Biochemist: A tryptophan in a loop marks this site on the tail completion and sheath stabilizer protein of an uncultured Caudovirales phage.

The target: MTPDYTKVASYDVRSYLWARLQAAGLLTASNYIADGFEIPLVPIIPAQQVPEFNNLLAGRTYIIYDVAQSRARNTNFWASEESITFEVVSKNAAEIQTLVNFITDEFRRYEKSALDVNVSMASTSKFSFLWFALESADPVQSYQNEGGFMTGLVTIKYAYTREVDGITGKYL

The starting minibinder: HSDDDADEALLRRLLRGQLRYFLEEKRNGNPDAVEVMARLIRLYAREFGKTVDEIIDILVEIENQ

Here is the predicted structure of the unmutated complex.
Amino acid sequence: MTPDYTKVASYDVRSYLWARLQAAGLLTASNYIADGFEIPLVPIIPAQQVPEFNNLLAGRTYIIYDVAQSRARNTNFWASEESITFEVVSKNAAEIQTLVNFITDEFRRYEKSALDVNVSMASTSKFSFLWFALESADPVQSYQNEGGFMTGLVTIKYAYTREVDGITGKYL
Amino acid sequence: HSDDDADEALLRRLLRGQLRYFLEEKRNGNPDAVEVMARLIRLYAREFGKTVDEIIDILVEIENQ
């Protein structure tokens, strides 16, 4: 079987976070049913797509993310490492603090966070996450700004490997 | 019913990835590797409802494959 090279580990991380936020009632699809769309807009979007959604996101709390991929470590060729920075954007400083704390708590638990992601994504993922770690969390509170938006940042790092076919030895 | 088979397959998949990572960390001289693996064994035992010895047995089986 040929590997599906369109699969990326960061999508599993983002999908896991969205599912957890939905389950916690913190950022739900119903908050983001936008004018002219018949399906919920996912409120966790890549940073490069923000201009496309600017009118749909106006006045709402949302999360943008950016991924920095690391090369495989020279000493452990089975693992890849990535960092994700989540930026929480809102007019409500208390919501920013809540979401920054939630994201931090979900991803700072090393092997436990990895196990939780792996279990949640088991039916769709081609990856096995090995660990997660918090790099930084900067809840930004109350600045006077144009438009009333504020932001908070959480940067997480994680390691993963791609599932291998036991017969062919090739990545799935 | 077959939920136990699916849970067993998931457990073995995740342990295989972790074992491969651990063995390479140990080969490369990471002094924390054994402690991390010990912590991981206890975590997986708890989360999958197994004993520590059962997880160790699975890891031995995987290594011998």

Structural biologist: That is the target's Trp78. Structures and outcomes here all come from computation, not assays. The binder's first helix spans that loop and a neighbouring strand, and its second meets a target helix. Residues numbered up to 65 are the binder's here; higher ones are the target's.

Biochemist: Arg13, in the first helix, forms a salt bridge with Glu163; Phe48, in the second, rests on Leu115. Does R13E/F48Y improve predicted binding?

Structural biologist: No, it makes it far worse, with no reliable pose. Glutamate may repel Glu163, though the changes aren't separated.

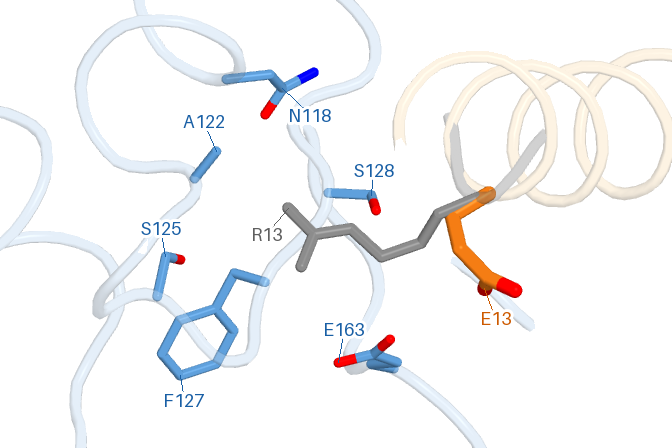
R13E overlaid on the parent's pose near Glu163, with old side chains gray, new ones orange and target residues blue. These views use one predicted model apiece and draw its polar contacts as dashes; the text goes by what most predictions agree on, which may be fewer bonds.

Biochemist: Gly17 grazes Leu130 and Thr161, Val36 grazes Glu111, and Glu47 lies against Leu115. Is G17A/V36S/E47R expected to keep, gain or lose binding?

Structural biologist: Likely to gain, so it becomes the parent. Arg47 also reaches Val119, Ala17 brushes Ser128, and Ser36 stays peripheral, while Leu40 slips off Glu111. Arginine's longer chain may cover more nonpolar surface, and alanine favors helices, but neither is tested alone.

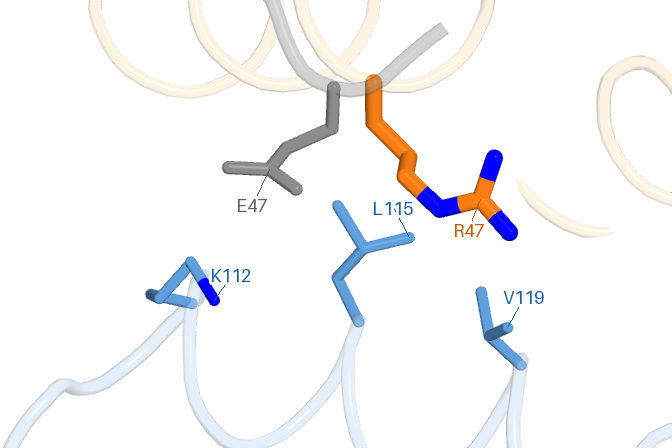
E47R beside Leu115 and Val119.

Biochemist: Leu14 meets Asn118, Arg20 lies on Trp78, and Tyr44 on Leu115. Would L14T/R20F/Y44R make a stronger or weaker binder?

Structural biologist: Much weaker, by prediction, and the pose is uncertain. Short, branched threonine may pack poorly, and arginine may suit Leu115 less than a ring does.

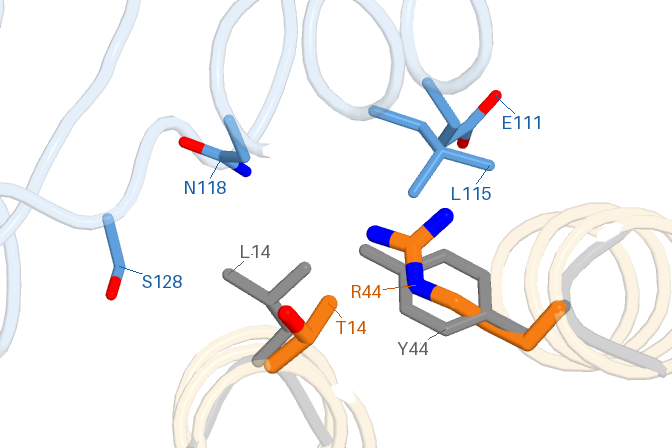
L14T and Y44R on the parent's pose, near Asn118 and Leu115.

Biochemist: Tyr21 nestles among Asn76, Ala79, Leu130 and Trp131, hydrogen bonding to Trp131 and, through backbone, Asn76. Arg47 covers Leu115 and Val119. With Y21G/R47K, gain, loss or no real change?

Structural biologist: A large predicted loss, without a dependable pose. Lysine keeps the charge, so I suspect the missing ring.

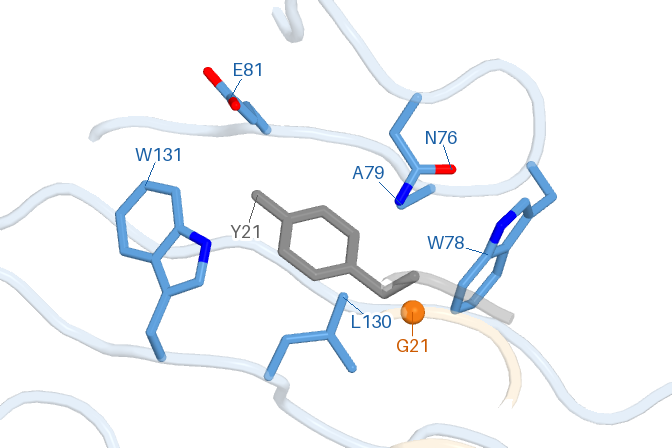
Y21G near Asn76, Ala79, Leu130 and Trp131.

Biochemist: Does R13A/L14T/Y44M strengthen binding, replacing the side chains on Glu163, Asn118 and Leu115?

Structural biologist: No, modelled binding gets far weaker, and placement is unclear. Alanine cannot form the salt bridge, and L14T recurs, so Met44 may be blameless.

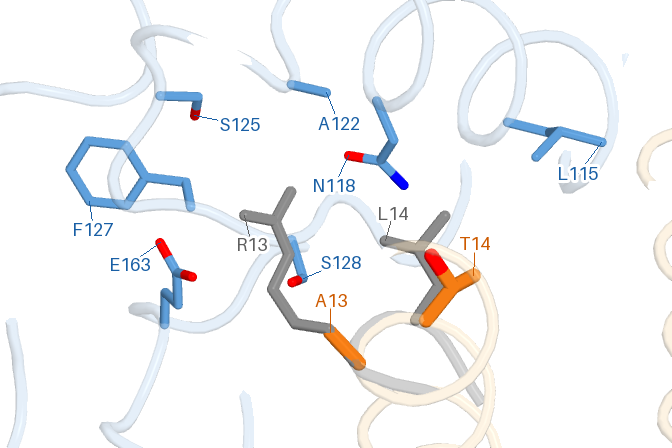
R13A and L14T on the parent's pose, near Glu163 and Asn118.

Biochemist: Gln18 touches Leu130 and hydrogen bonds to its backbone, beside Tyr21. Would Q18L/Y21L leave binding unaffected?

Structural biologist: No, it is predicted to drop sharply, with no convincing pose. Leucine side chains cannot hydrogen bond, so greasy bulk alone seems insufficient here.

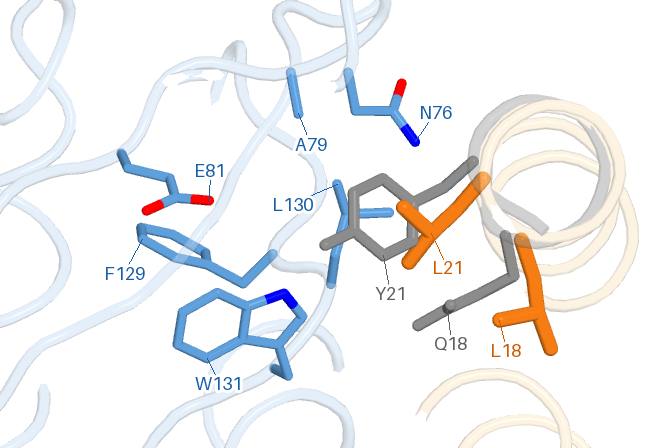
Q18L and Y21L on the parent's pose, near Leu130 and Trp131.

Biochemist: Glu24 lies along Asn76, Phe77 and Trp78; Asn28 hydrogen bonds to Thr75's backbone. Does E24G/N28D improve binding?

Structural biologist: No, the prediction is roughly neutral, and the parent stays. Gly24 only skims the loop, but Asp28 keeps the backbone bond, adds another to Thr75 and touches Asn74. Leu40 also returns to Glu111. These gains may offset the lost packing.

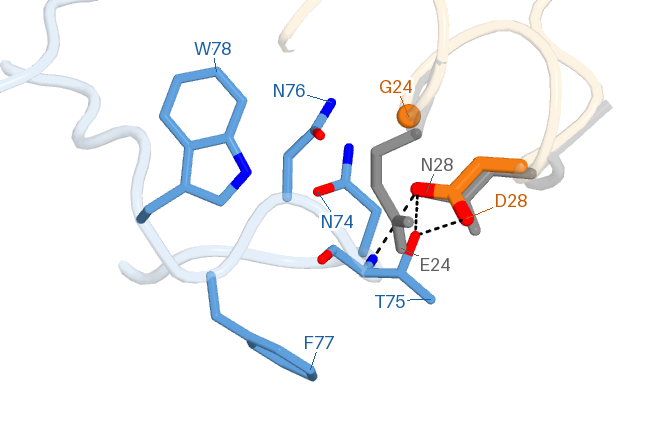
E24G and N28D beside Asn74, Thr75, Asn76 and Trp78.

Biochemist: Ala17 sits lightly by Ser128, Leu130 and Thr161; Arg39, in the second helix, pairs with Glu111. Should A17M/R39S keep, gain or lose binding?

Structural biologist: Likely to lose a lot. Met17 presses on Ser128 and Glu163, Ser39 makes no lasting contact, and Gln18 loses its backbone bond. Crowding by methionine or the lost salt bridge could be responsible.

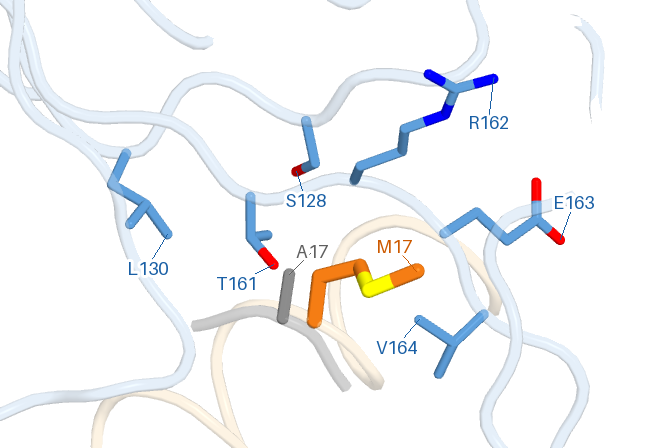
A17M near Ser128 and Glu163.

Biochemist: Arg13 pairs with Glu163, Leu14 touches Asn118, and Glu25 hydrogen bonds to Asn76. Is R13F/L14I/E25P stronger or weaker?

Structural biologist: Far weaker in the model, which cannot place it reliably. Phenylalanine removes the charge, and proline probably disrupts the first helix.

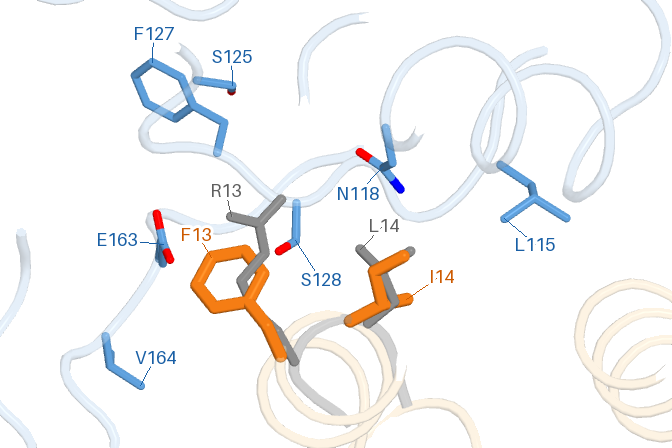
R13F and L14I on the parent's pose, near Glu163 and Asn118.

Biochemist: Ala17 and Ser36 make only glancing contacts, while Leu43 spans Glu111, Lys112 and Leu115. Say we make A17G/S36D/L43R: gain, loss or no real change?

Structural biologist: A large computed loss. Asp36 puts negative charge beside Glu111, and Arg43 leaves Glu111 while staying against positive Lys112; both could be repulsive. Around Gly17, contacts rearrange, with Gln18 trading Leu130 for Phe129's backbone.

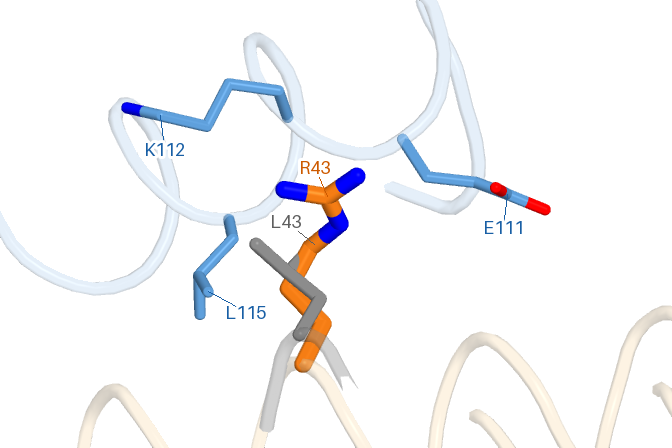
L43R beside Glu111, Lys112 and Leu115.

Biochemist: Gln18 bonds to Leu130, Glu25 to Asn76, and Phe48 originally rests on Leu115. Does Q18L/E25V/F48I strengthen binding?

Structural biologist: No, predicted binding gets much weaker, with no trustworthy pose. Nonpolar replacements at 18 and 25 forfeit hydrogen bonding, a plausible cause.

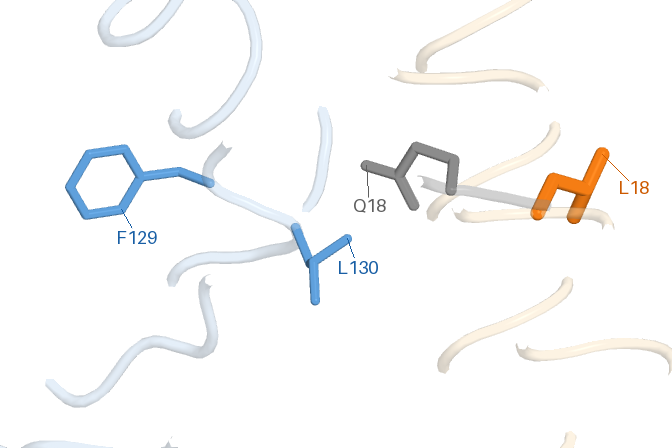
Q18L on the parent's pose, beside Phe129 and Leu130.

Biochemist: Tyr21 sits between loop and strand, while Leu43 and Arg47 flank Leu115. Would Y21N/L43A/R47P leave binding unaffected?

Structural biologist: No, expect a steep drop; the pose is unresolved. Smaller side chains probably sacrifice packing on both helices, and proline may distort the second.

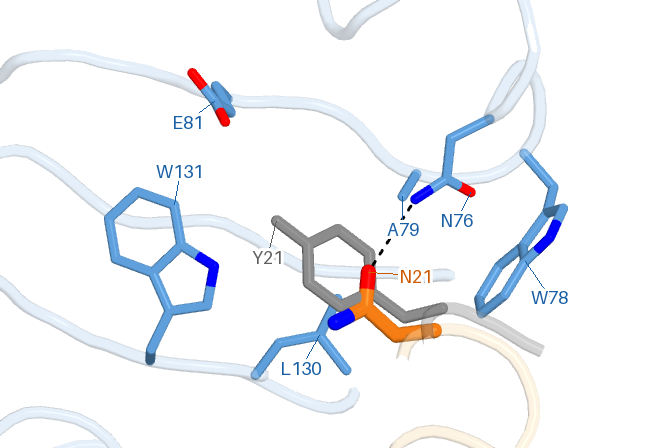
Y21N near Asn76, Leu130 and Trp131.

Biochemist: Arg20 rests on Trp78, Ser36 skims Glu111, and Arg39 forms a salt bridge with it. Does R20V/S36N/R39K improve binding?

Structural biologist: No, it is predicted to be far worse. Val20 still touches Trp78 and Asn36 remains peripheral, but Lys39 holds no steady contact. Charge alone may not replace arginine's reach, and valine cannot stack on tryptophan as arginine can.

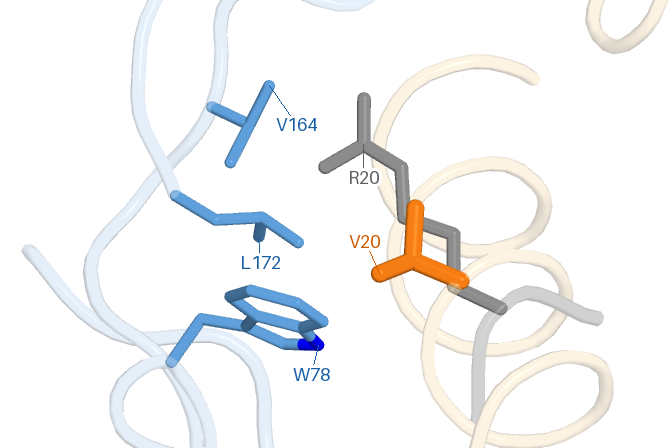
R20V beside Trp78.

Biochemist: Gln18 bonds to Leu130, Glu24 lines the Trp78 loop, and Asn28 bonds to Thr75. Is Q18F/E24F/N28D expected to keep, gain or lose binding?

Structural biologist: Likely to lose heavily. Phe18 touches Leu130 without the hydrogen bond, Phe24 keeps Asn76 and Trp78 but not Phe77, and Asp28 bonds to Thr75. N28D appeared in a neutral trial, so suspicion falls on the phenylalanines.

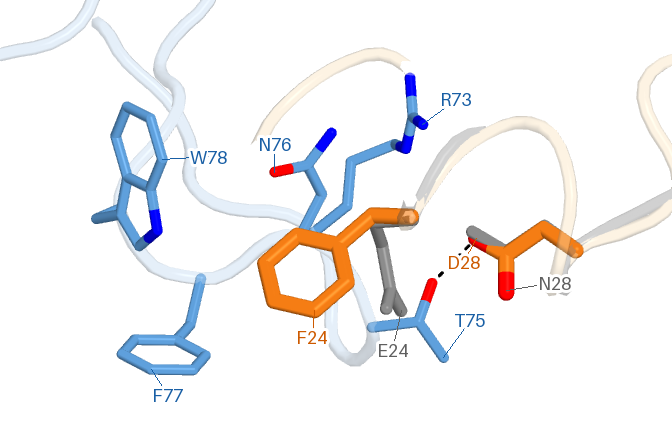
E24F and N28D beside Thr75, Asn76 and Trp78.

Biochemist: R13I/E24K replaces Glu163's partner and the glutamate along the loop. Stronger or weaker?

Structural biologist: Much weaker, as computed, with no settled pose. Glu24 has been replaced before without net cost, so losing Arg13 is my suspect, though lysine could also hurt.

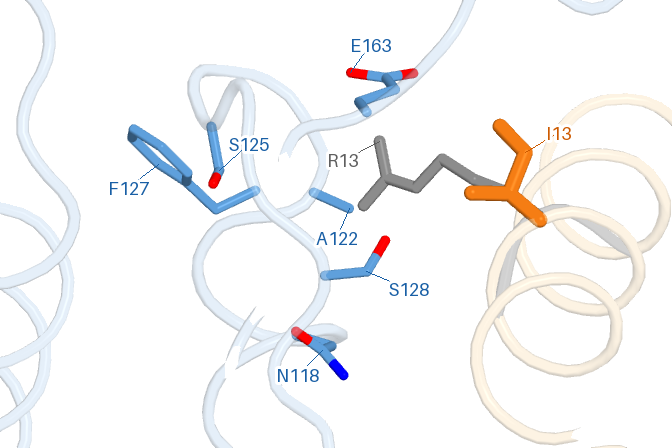
R13I on the parent's pose, near Glu163.

Biochemist: Leu10, early in the first helix, packs against Val119 and Ala122; Tyr21 and Glu25 both engage Asn76. With L10Q/Y21T/E25I, gain, loss or no real change?

Structural biologist: A large predicted loss, and the binder shifts. Gln10 merely brushes Val119, Thr21 moves to Leu130 and Thr161, and Ile25 grazes Leu130. Thr21 bonds to Thr161, but Gln18 leaves Leu130. The original residues probably hold the helix in register.

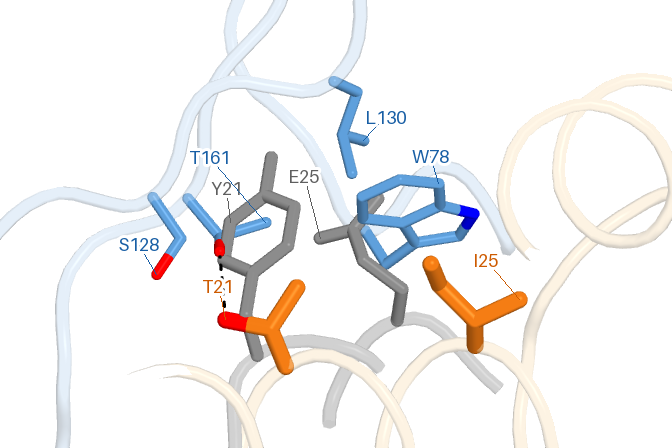
Y21T and E25I near Leu130 and Thr161, with the parent overlaid on the new pose.

Biochemist: In the second helix, Leu40 hardly reaches Glu111 and Tyr44 lies on Leu115. Does L40V/Y44H strengthen binding?

Structural biologist: Yes, it strengthens predicted binding and is carried forward. Val40 packs against Glu111, and His44 keeps a ring on Leu115. Smaller side chains may seat the helix better, though the contacts don't apportion the gain.

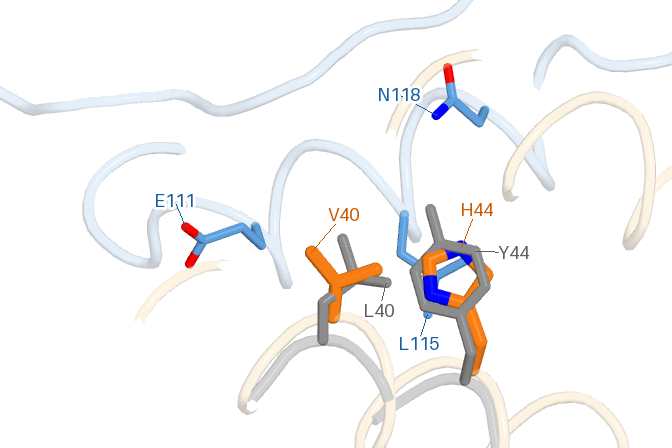
L40V and Y44H beside Glu111 and Leu115.

Biochemist: Which design comes out best?

Structural biologist: That one, G17A/V36S/L40V/Y44H/E47R relative to the start. It is predicted to bind far better than the starting design, with a confidently modelled interface.

Its sequence: HSDDDADEALLRRLLRAQLRYFLEEKRNGNPDAVESMARVIRLHARRFGKTVDEIIDILVEIENQ

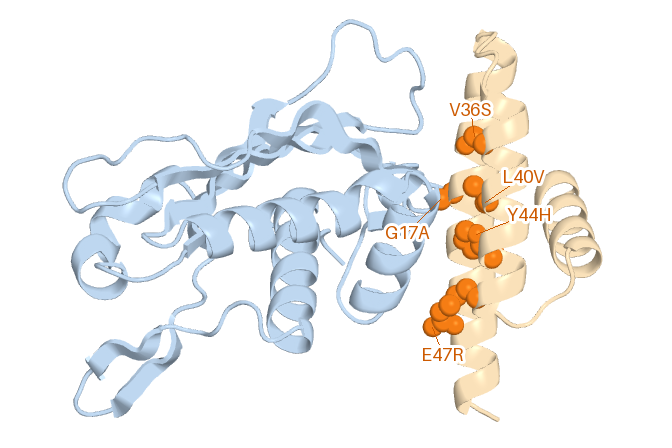
The final complex, target pale blue and binder pale orange, with changed side chains as orange spheres.

Biochemist: So what does this target want?

Structural biologist: The changes came in groups, so single preferences are inferences. On the first helix, the predictions favor aromatic, hydrogen-bonding Tyr21 between loop and strand, Gln18 on Leu130's backbone, and a small residue at 17. Leu10 covers Val119 and Ala122, Leu14 meets Asn118, Arg20 lies on Trp78, and polar residues at 25 and 28 bond to the loop. Arg13 seems worth keeping, although its salt bridge is absent from the final model.

On the second helix, they favor surrounding Glu111 with Arg39, Val40, Leu43 and Ser36, which now hydrogen bonds to it, and covering Leu115 with His44 and long-chained Arg47. They disfavor shrinking Tyr21, making 18 or 25 nonpolar, placing acids beside Glu111 or Glu163, and putting proline in either helix.